User: What chemical problem does a binder face on this bacterial DUF2922 domain-containing protein?

Reply: The site combines a strand, a helix and nearby loops, mixing greasy side chains with polar groups. A binder has to cover the former while replacing the hydrogen bonds to water that the latter give up. Every structure and outcome here is a computational prediction, with no assay behind it.

User: The target sequence is: MAITTTLRMSFRNQAGKTVSISLDNPKAGLTSAAVEAAMDLMIAKNIFTTSGGDLVSKYDAKLISTDTTDLYNPPA

The starting binder, a nanobody, is: QVQLQESGGGLVQAGGSLRLSCTVSGRTSSNYTMGWFRQAAGKGREFVAAMNWGTGPAYHTDSVKGRFTISKDSAKNTMYLQMNSLKPEDTAVYYCAHVSLKDYDDEETAKLNWGQGTQVTVSS

The two are predicted to dock like this:
Amino acid sequence: MAITTTLRMSFRNQAGKTVSISLDNPKAGLTSAAVEAAMDLMIAKNIFTTSGGDLVSKYDAKLISTDTTDLYNPPA
Amino acid sequence: QVQLQESGGGLVQAGGSLRLSCTVSGRTSSNYTMGWFRQAAGKGREFVAAMNWGTGPAYHTDSVKGRFTISKDSAKNTMYLQMNSLKPEDTAVYYCAHVSLKDYDDEETAKLNWGQGTQVTVSS
């Protein structure tokens, strides 16, 4: 079993650059509405500092799933 | 790299209180965000609270607002989560998290650094 899931949230900062935060193993059943609301709060509460200033808008959000299958492992 | 060590978990009756601690060591930038997540058995990690270490703003998720308070002691490089009025649904492994966005360019993704977790069990 080698499926992992990461939530990546991307924002624009005051300088117009895109900055992204990822977290592994997000809550199951996560909806787009819940993610959008969380990103809006991250902007409104201003708990992050970037090199280009504060976060000002959402850019995108992705759930990234990776399935890893072992084809060879070193002998013990 | 940043190392995070949680402590302060345990078993407590509903209505009780605990204070969790997270000590930060290792290299980090001059400005970062610290936070608490929790994971109940069989579920993914859920956000609880966070604060900007340098500037001070803090946010608590609605389910814990008014009951939990995030704080820091900069001299000890330690973040706290004061948990009051605990409920059985607060039972989870609580993880300390750290992230800094200050050194990232476009197309780069900051990943949260995690501690090993501390168990909080609230009995009814």

How do they meet?

Reply: With each chain numbered sequentially, rather than by an antibody scheme, the binder's CDR3 runs along the target's strand around S20 and reaches F48. CDR1 and CDR2 meet the target's loop at I47 to T49. Each candidate is compared with the baseline, the best design up to that point.

User: Is the candidate with L to F at position 112 a stronger binder than the starting design?

Reply: No, it is predicted to be equivalent. In CDR3, L112 only grazes the target's I21, S22 and L23. The ring rests against I21 and L23, but the closer contact brings no clear gain, so leucine stays.

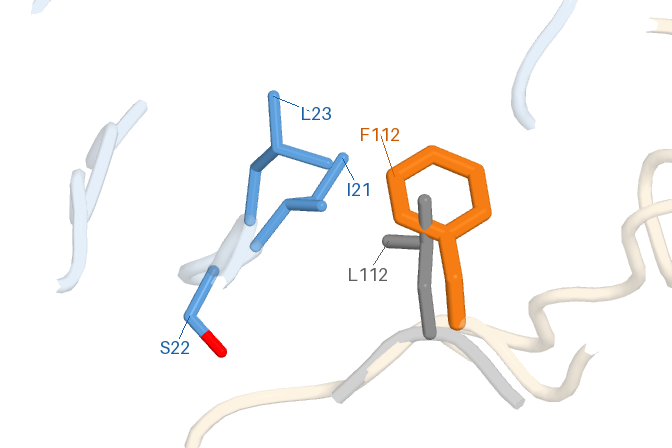
L to F at position 112 beside target I21, S22 and L23, with the old side chain gray, the new one orange and target residues blue. Only one of the repeated predictions is pictured each time, with dashes for its possible hydrogen bonds; a bond that most other predictions lack is treated as absent in the text.

User: Does L to W at position 112 give the target a stronger partner?

Reply: No, an equivalent one in the prediction. Tryptophan covers the target's I21 and L23 and extends to F48. There seems to be room for bulk here but little reward, and the baseline stands.

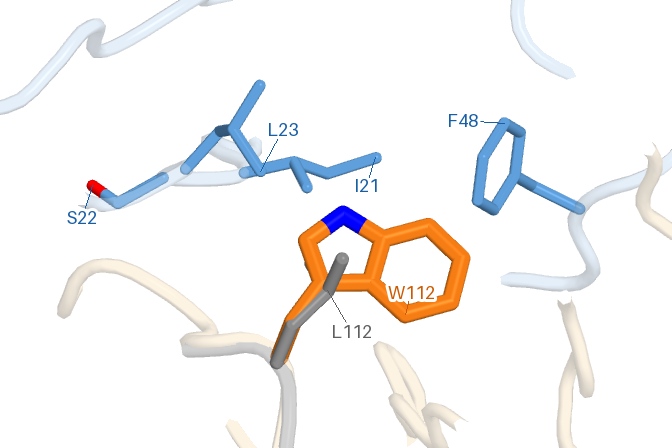
L to W at position 112, with target I21, S22, L23 and F48.

User: With N to Y at position 31, does it bind more tightly or more loosely?

Reply: Neither; it is expected to bind about as well. N31 in CDR1 lies against the target's T49, whereas tyrosine finds no lasting contact. Binder L112 gains a backbone hydrogen bond to target S22, perhaps offsetting that loss. The mutation is not kept.

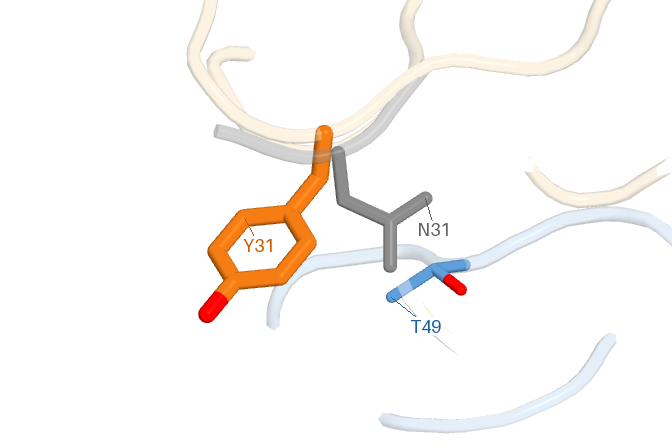
N to Y at position 31, with target T49.

User: L to V at position 101: keep or toss?

Reply: Toss; predicted binding worsens. L101 in CDR3 nestles among the target's I21, F48 and T50, and with valine the binder cannot be placed reliably. The shorter side chain probably fails to reach into this largely nonpolar patch.

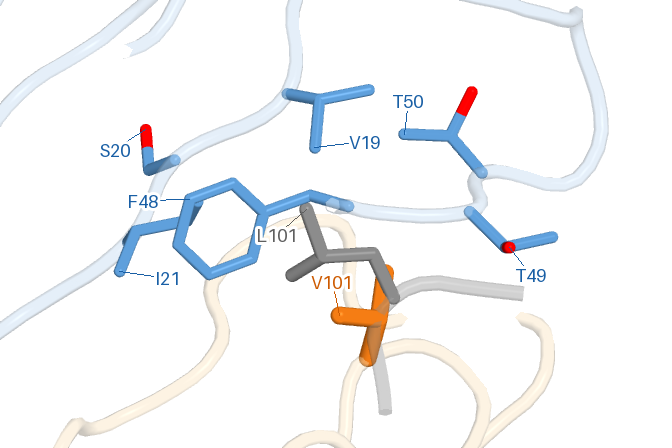
L to V at position 101, with target V19 to I21 and F48 to T50.

User: Which word fits A to L at position 58, stronger or weaker?

Reply: Neither; the two are modelled as about equal. Both side chains at this CDR2 position only brush the target's I47, so the extra carbons appear to cover nothing useful. Alanine stays.

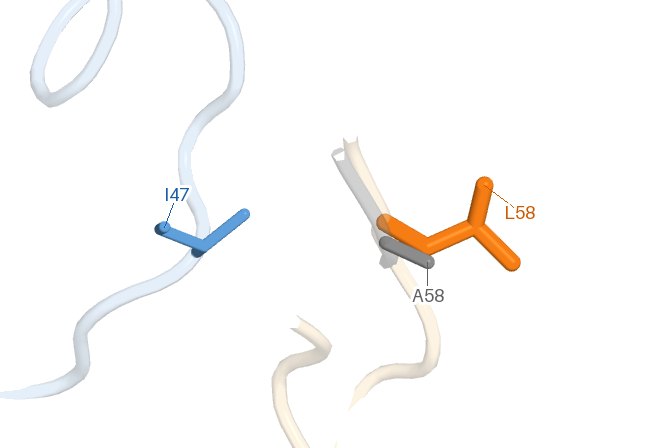
A to L at position 58, with target I47.

User: Does L to S at position 112 make a stronger binder than the baseline?

Reply: No, a weaker one is predicted. Leucine's light contact with the target's I21 to L23 gives way to an uncertain binding arrangement, and the mutation is dropped. Since leucine, phenylalanine and tryptophan fare alike, the position seems to need some hydrophobic bulk.

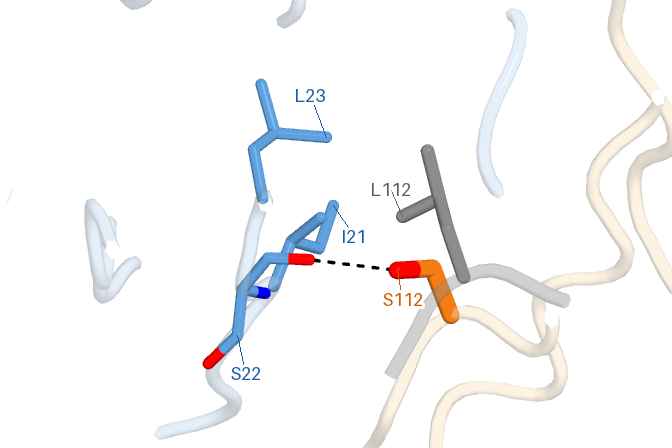
L to S at position 112, with target I21, S22 and L23.

User: Take L to F at position 101, K to R at position 102 and L to I at position 112 together. Does the target get a stronger partner?

Reply: Yes, a stronger predicted partner, and the new baseline. F101 retains leucine's contacts and adds the target's V19. R102 gives up lysine's faint contact with target T49 to S51, while I112 touches as lightly as leucine.

Nearby, binder D103 gains a salt bridge to target K17 and a hydrogen bond to S51, and the backbone of binder Y104 bonds to K17. Binder D106 loses its hold on K17, as does T109 on target R8 and S20. The ring may fill its patch better, but no single mutation can be credited.

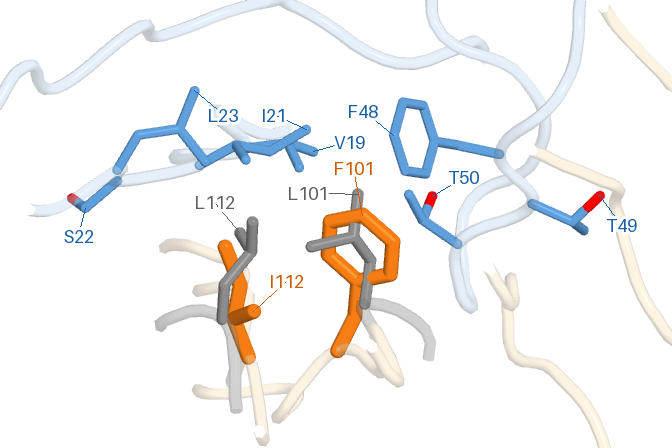
L to F at position 101 and L to I at position 112, with target V19, I21 to L23 and F48 to T50.

User: Is binding tighter or looser with D to W at position 103, E to Y at position 107 and E to Q at position 108?

Reply: Far looser, by prediction, so all three are discarded. In the baseline's CDR3, D103 pairs with the target's K17 and E107 leans on T18. E108 hydrogen-bonds to target N13, S51 and G52, and through its backbone to T18 and S20. The candidate has no trustworthy placement. Removing three negative charges while adding two bulky rings may disrupt this network, though their effects cannot be separated.

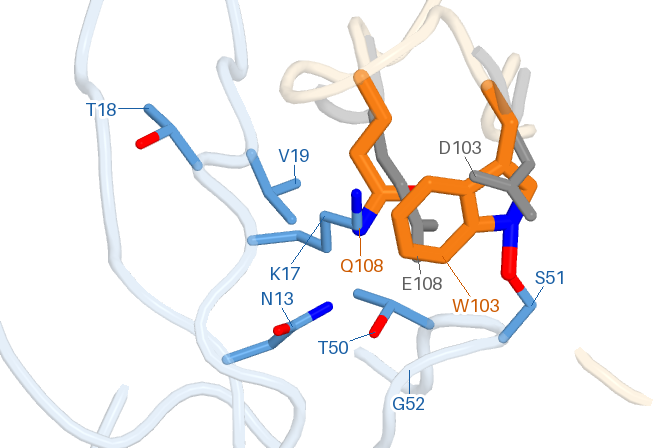
E to Q at position 108 and D to W at position 103, with target N13, K17 to V19 and T50 to G52.

User: P to V at position 57, F to N at position 101 and D to Y at position 106: keep or toss?

Reply: Toss; computed binding worsens greatly, and no dependable complex emerges. Binder P57 only skims the target's K45 to I47, and D106 its K17 and T18. F101 is much more engaged, so putting a polar amide in its greasy patch is the likeliest cause, though not an isolated one.

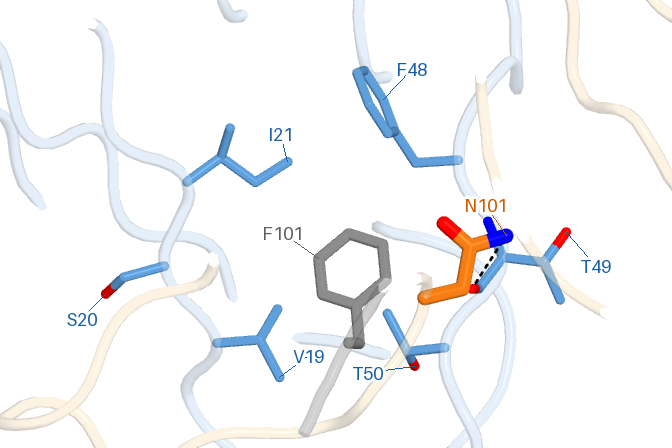
F to N at position 101, with target V19 to I21 and F48 to T50.

User: Stronger or weaker for D to A at position 103 with A to I at position 110?

Reply: Much weaker, as modelled, and neither is kept. The binder's position becomes uncertain. Alanine cannot make D103's bonds to the target's K17 and S51. A110 sits against target I21 with its backbone bonded to S20, where a branched side chain might pry the chains apart. Either mutation could be responsible.

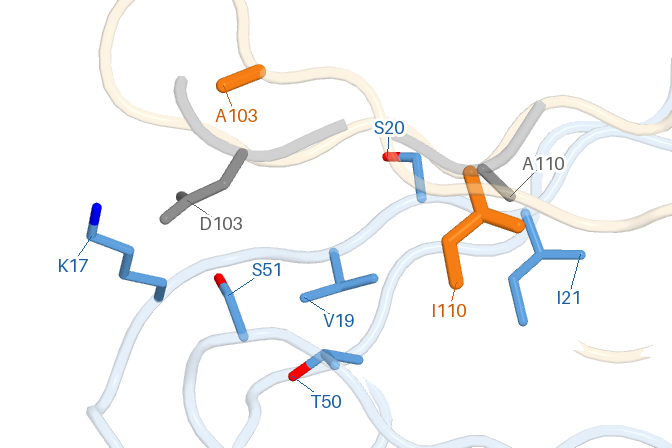
A to I at position 110 and D to A at position 103, with target K17, V19 to I21, T50 and S51.

User: Is the candidate with N to V at position 31 stronger than the baseline?

Reply: Yes, it is predicted to be stronger and becomes the baseline. N31 by now only grazes the target's T49, while valine settles against it. A compact nonpolar group plausibly suits threonine's methyl, whereas the much larger tyrosine finds no steady contact.

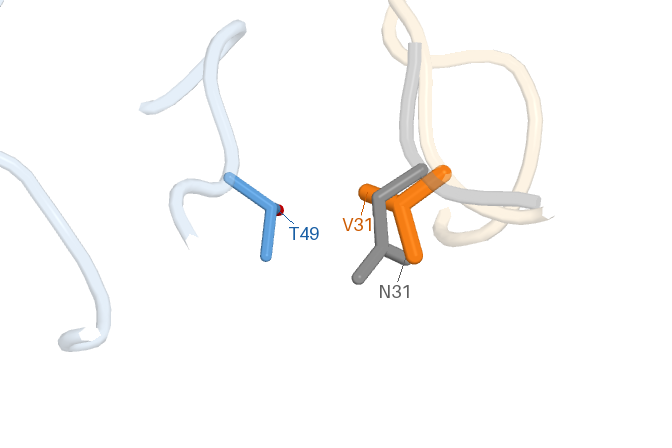
N to V at position 31, with target T49.

User: Do T to M at position 33, M to L at position 51 and I to S at position 112 give the target a stronger partner?

Reply: No, a far weaker one is expected, so the baseline holds. No reliable placement is found. T33 in CDR1 hydrogen-bonds to the backbone of target I47 and touches F48, and methionine lacks its hydroxyl. Binder M51 and I112 make only glancing contacts, but serine at 112 is already unfavorable alone, so position 33 cannot take all the blame.

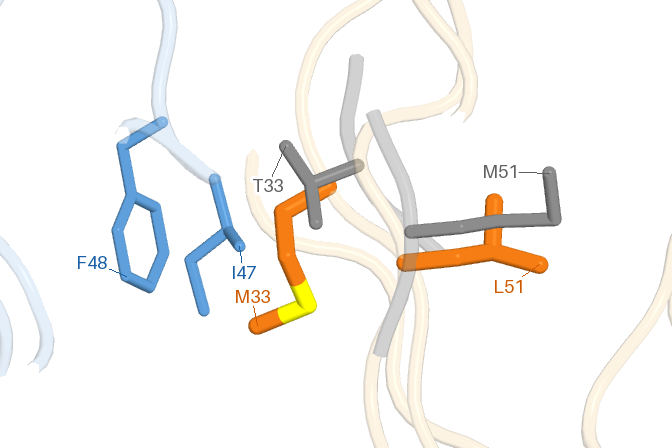
T to M at position 33 and M to L at position 51, with target I47 and F48.

User: Does Y to L at position 59 bind more tightly or more loosely?

Reply: More tightly in the prediction, making it the baseline. Y59 in CDR2 rests only on the target's K45 at this stage. Leucine also reaches L41, M42 and I47, suggesting a better fit to the nonpolar face of the helix. In the binder's framework, F37 gains contact with target L23, and R45 regains backbone hydrogen bonds to target N25 and K27.

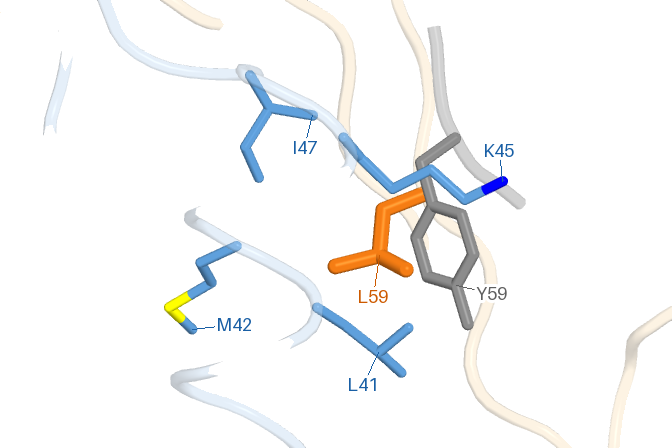
Y to L at position 59, with target L41, M42, K45 and I47.

User: V to G at position 31 with E to D at position 108: keep or toss?

Reply: Toss; modelled binding worsens. Glycine loses most of the contact with the target's T49. D108 keeps the backbone bond to target S20 but loses glutamate's other contacts. It forms a salt bridge with K17, while binder D103 and Y104 lose their bonds to that lysine. A new contact between binder F101 and target S20 does not compensate, and either mutation may contribute.

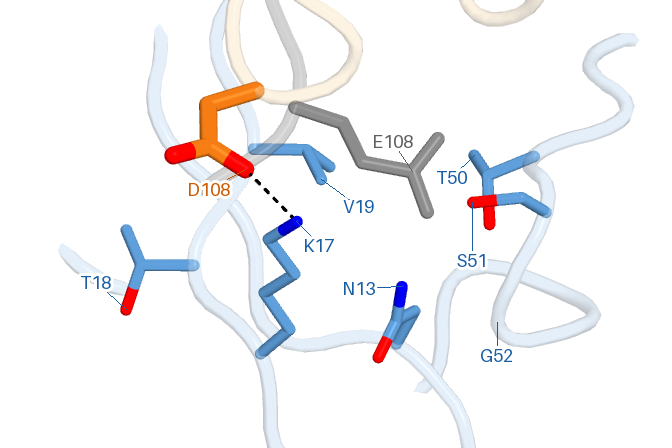
E to D at position 108, with target N13, K17 to V19 and T50 to G52.

User: And E to D at position 108 with I to V at position 112, stronger or weaker?

Reply: Weaker, the prediction says, and neither is kept. D108 holds only the backbone bond to the target's S20, and V112 merely brushes S22. Binder D103 and Y104 again let go of target K17, and D103 also loses S51. The repetition suggests that aspartate unsettles this loop, although it never appears alone.

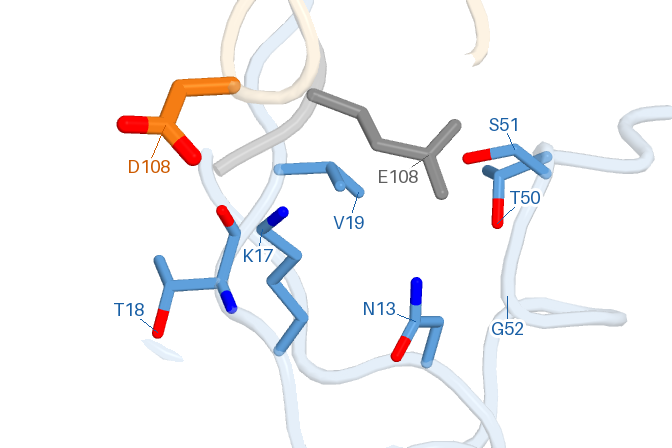
E to D at position 108, with target N13, K17 to V19 and T50 to G52.

User: Do P to S at position 57 and V to I at position 99 make a stronger binder?

Reply: Yes, a stronger one is predicted, and both enter the baseline. S57 in CDR2 donates a hydrogen bond to the backbone of target K45, which proline cannot do. I99 in CDR3 meets target F48, as valine does. Binder A50 gains contact with target I47, and binder N52 shifts its hydrogen bond from the backbone of I47 to that of N46. The credit belongs to the pair.

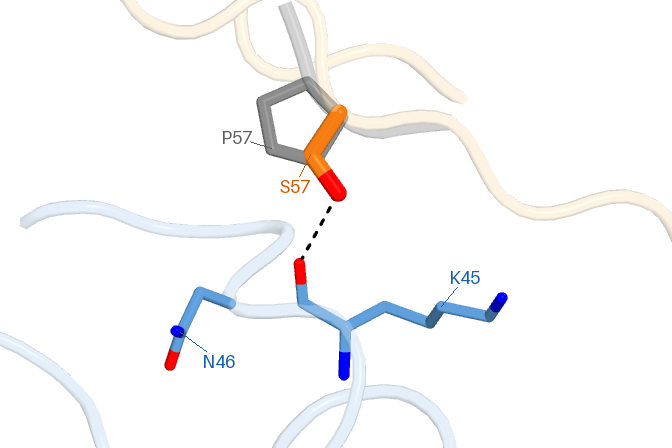
P to S at position 57, with target K45 and N46.

User: Does E to I at position 108 give the target a stronger partner?

Reply: No, an equivalent one as computed, so glutamate stays. Isoleucine gives up the hydrogen bonds to the target's N13, S51 and G52, and binder A50 slips off I47. However, I108 keeps the backbone bonds to T18 and S20 and lies against K17 and V19. Preserving that pairing, which aspartate partly loses, may matter more than the charge.

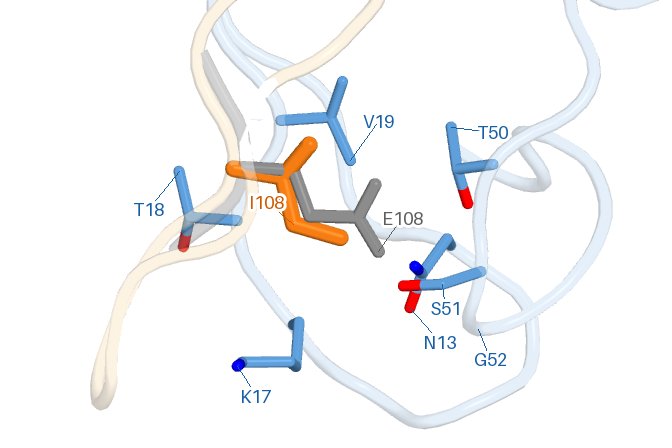
E to I at position 108, with target N13, K17 to V19 and T50 to G52.

User: Is binding tighter or looser with F to Y at position 101?

Reply: Far looser in the prediction, so phenylalanine stays. Tyrosine touches the same target residues, V19, I21, F48 and T50, though binder A50 loses target I47 and binder E108 loses T50. These contacts hardly explain so large a drop. One possibility is that the hydroxyl is buried without a partner.

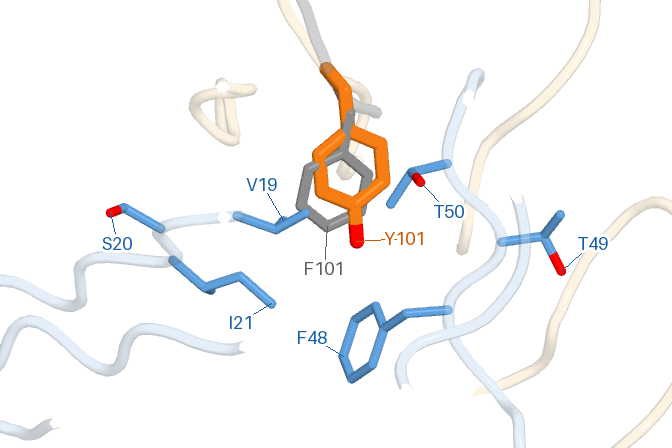
F to Y at position 101, with target V19 to I21 and F48 to T50.

User: Which design is best overall?

Reply: The one carrying V31, S57, L59, I99, F101, R102 and I112. It is predicted to bind far better than the start, with a confidently modelled interface.

Its sequence is: QVQLQESGGGLVQAGGSLRLSCTVSGRTSSVYTMGWFRQAAGKGREFVAAMNWGTGSALHTDSVKGRFTISKDSAKNTMYLQMNSLKPEDTAVYYCAHISFRDYDDEETAKINWGQGTQVTVSS

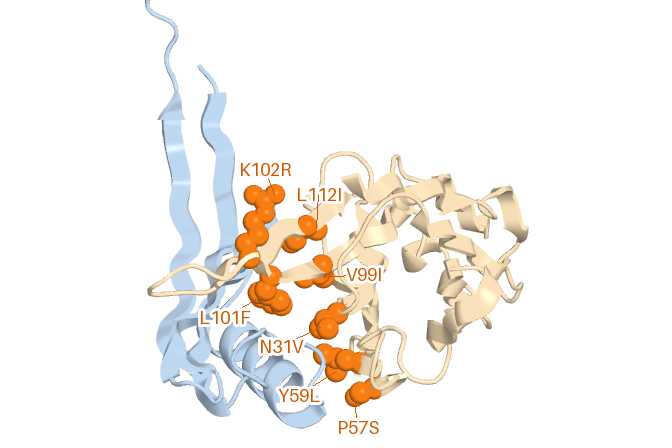
The whole final complex, with the target pale blue, the binder pale orange and side chains that differ from the start as orange spheres.

User: What does this target want from a binder?

Reply: The predictions favor well-fitted hydrophobic side chains: phenylalanine at binder position 101 among target V19, I21, F48 and T50, leucine at 59 against the helix, and valine at 31 against T49. Position 112 needs some nonpolar bulk, with no gain from aromatic rings.

The best design also pairs the backbone of binder positions 108 and 110 with the target's strand, with either glutamate or isoleucine serving at 108. Binder D103 meets target K17, while binder T33, N52 and S57 bond to the target's backbone from K45 to I47, though their separate contributions are untested.

The predictions argue against a shorter or more polar side chain at 101, even tyrosine, and against serine at 112. Aspartate at 108 and replacing T33, D103 or A110 also look risky, on evidence from combined mutations only.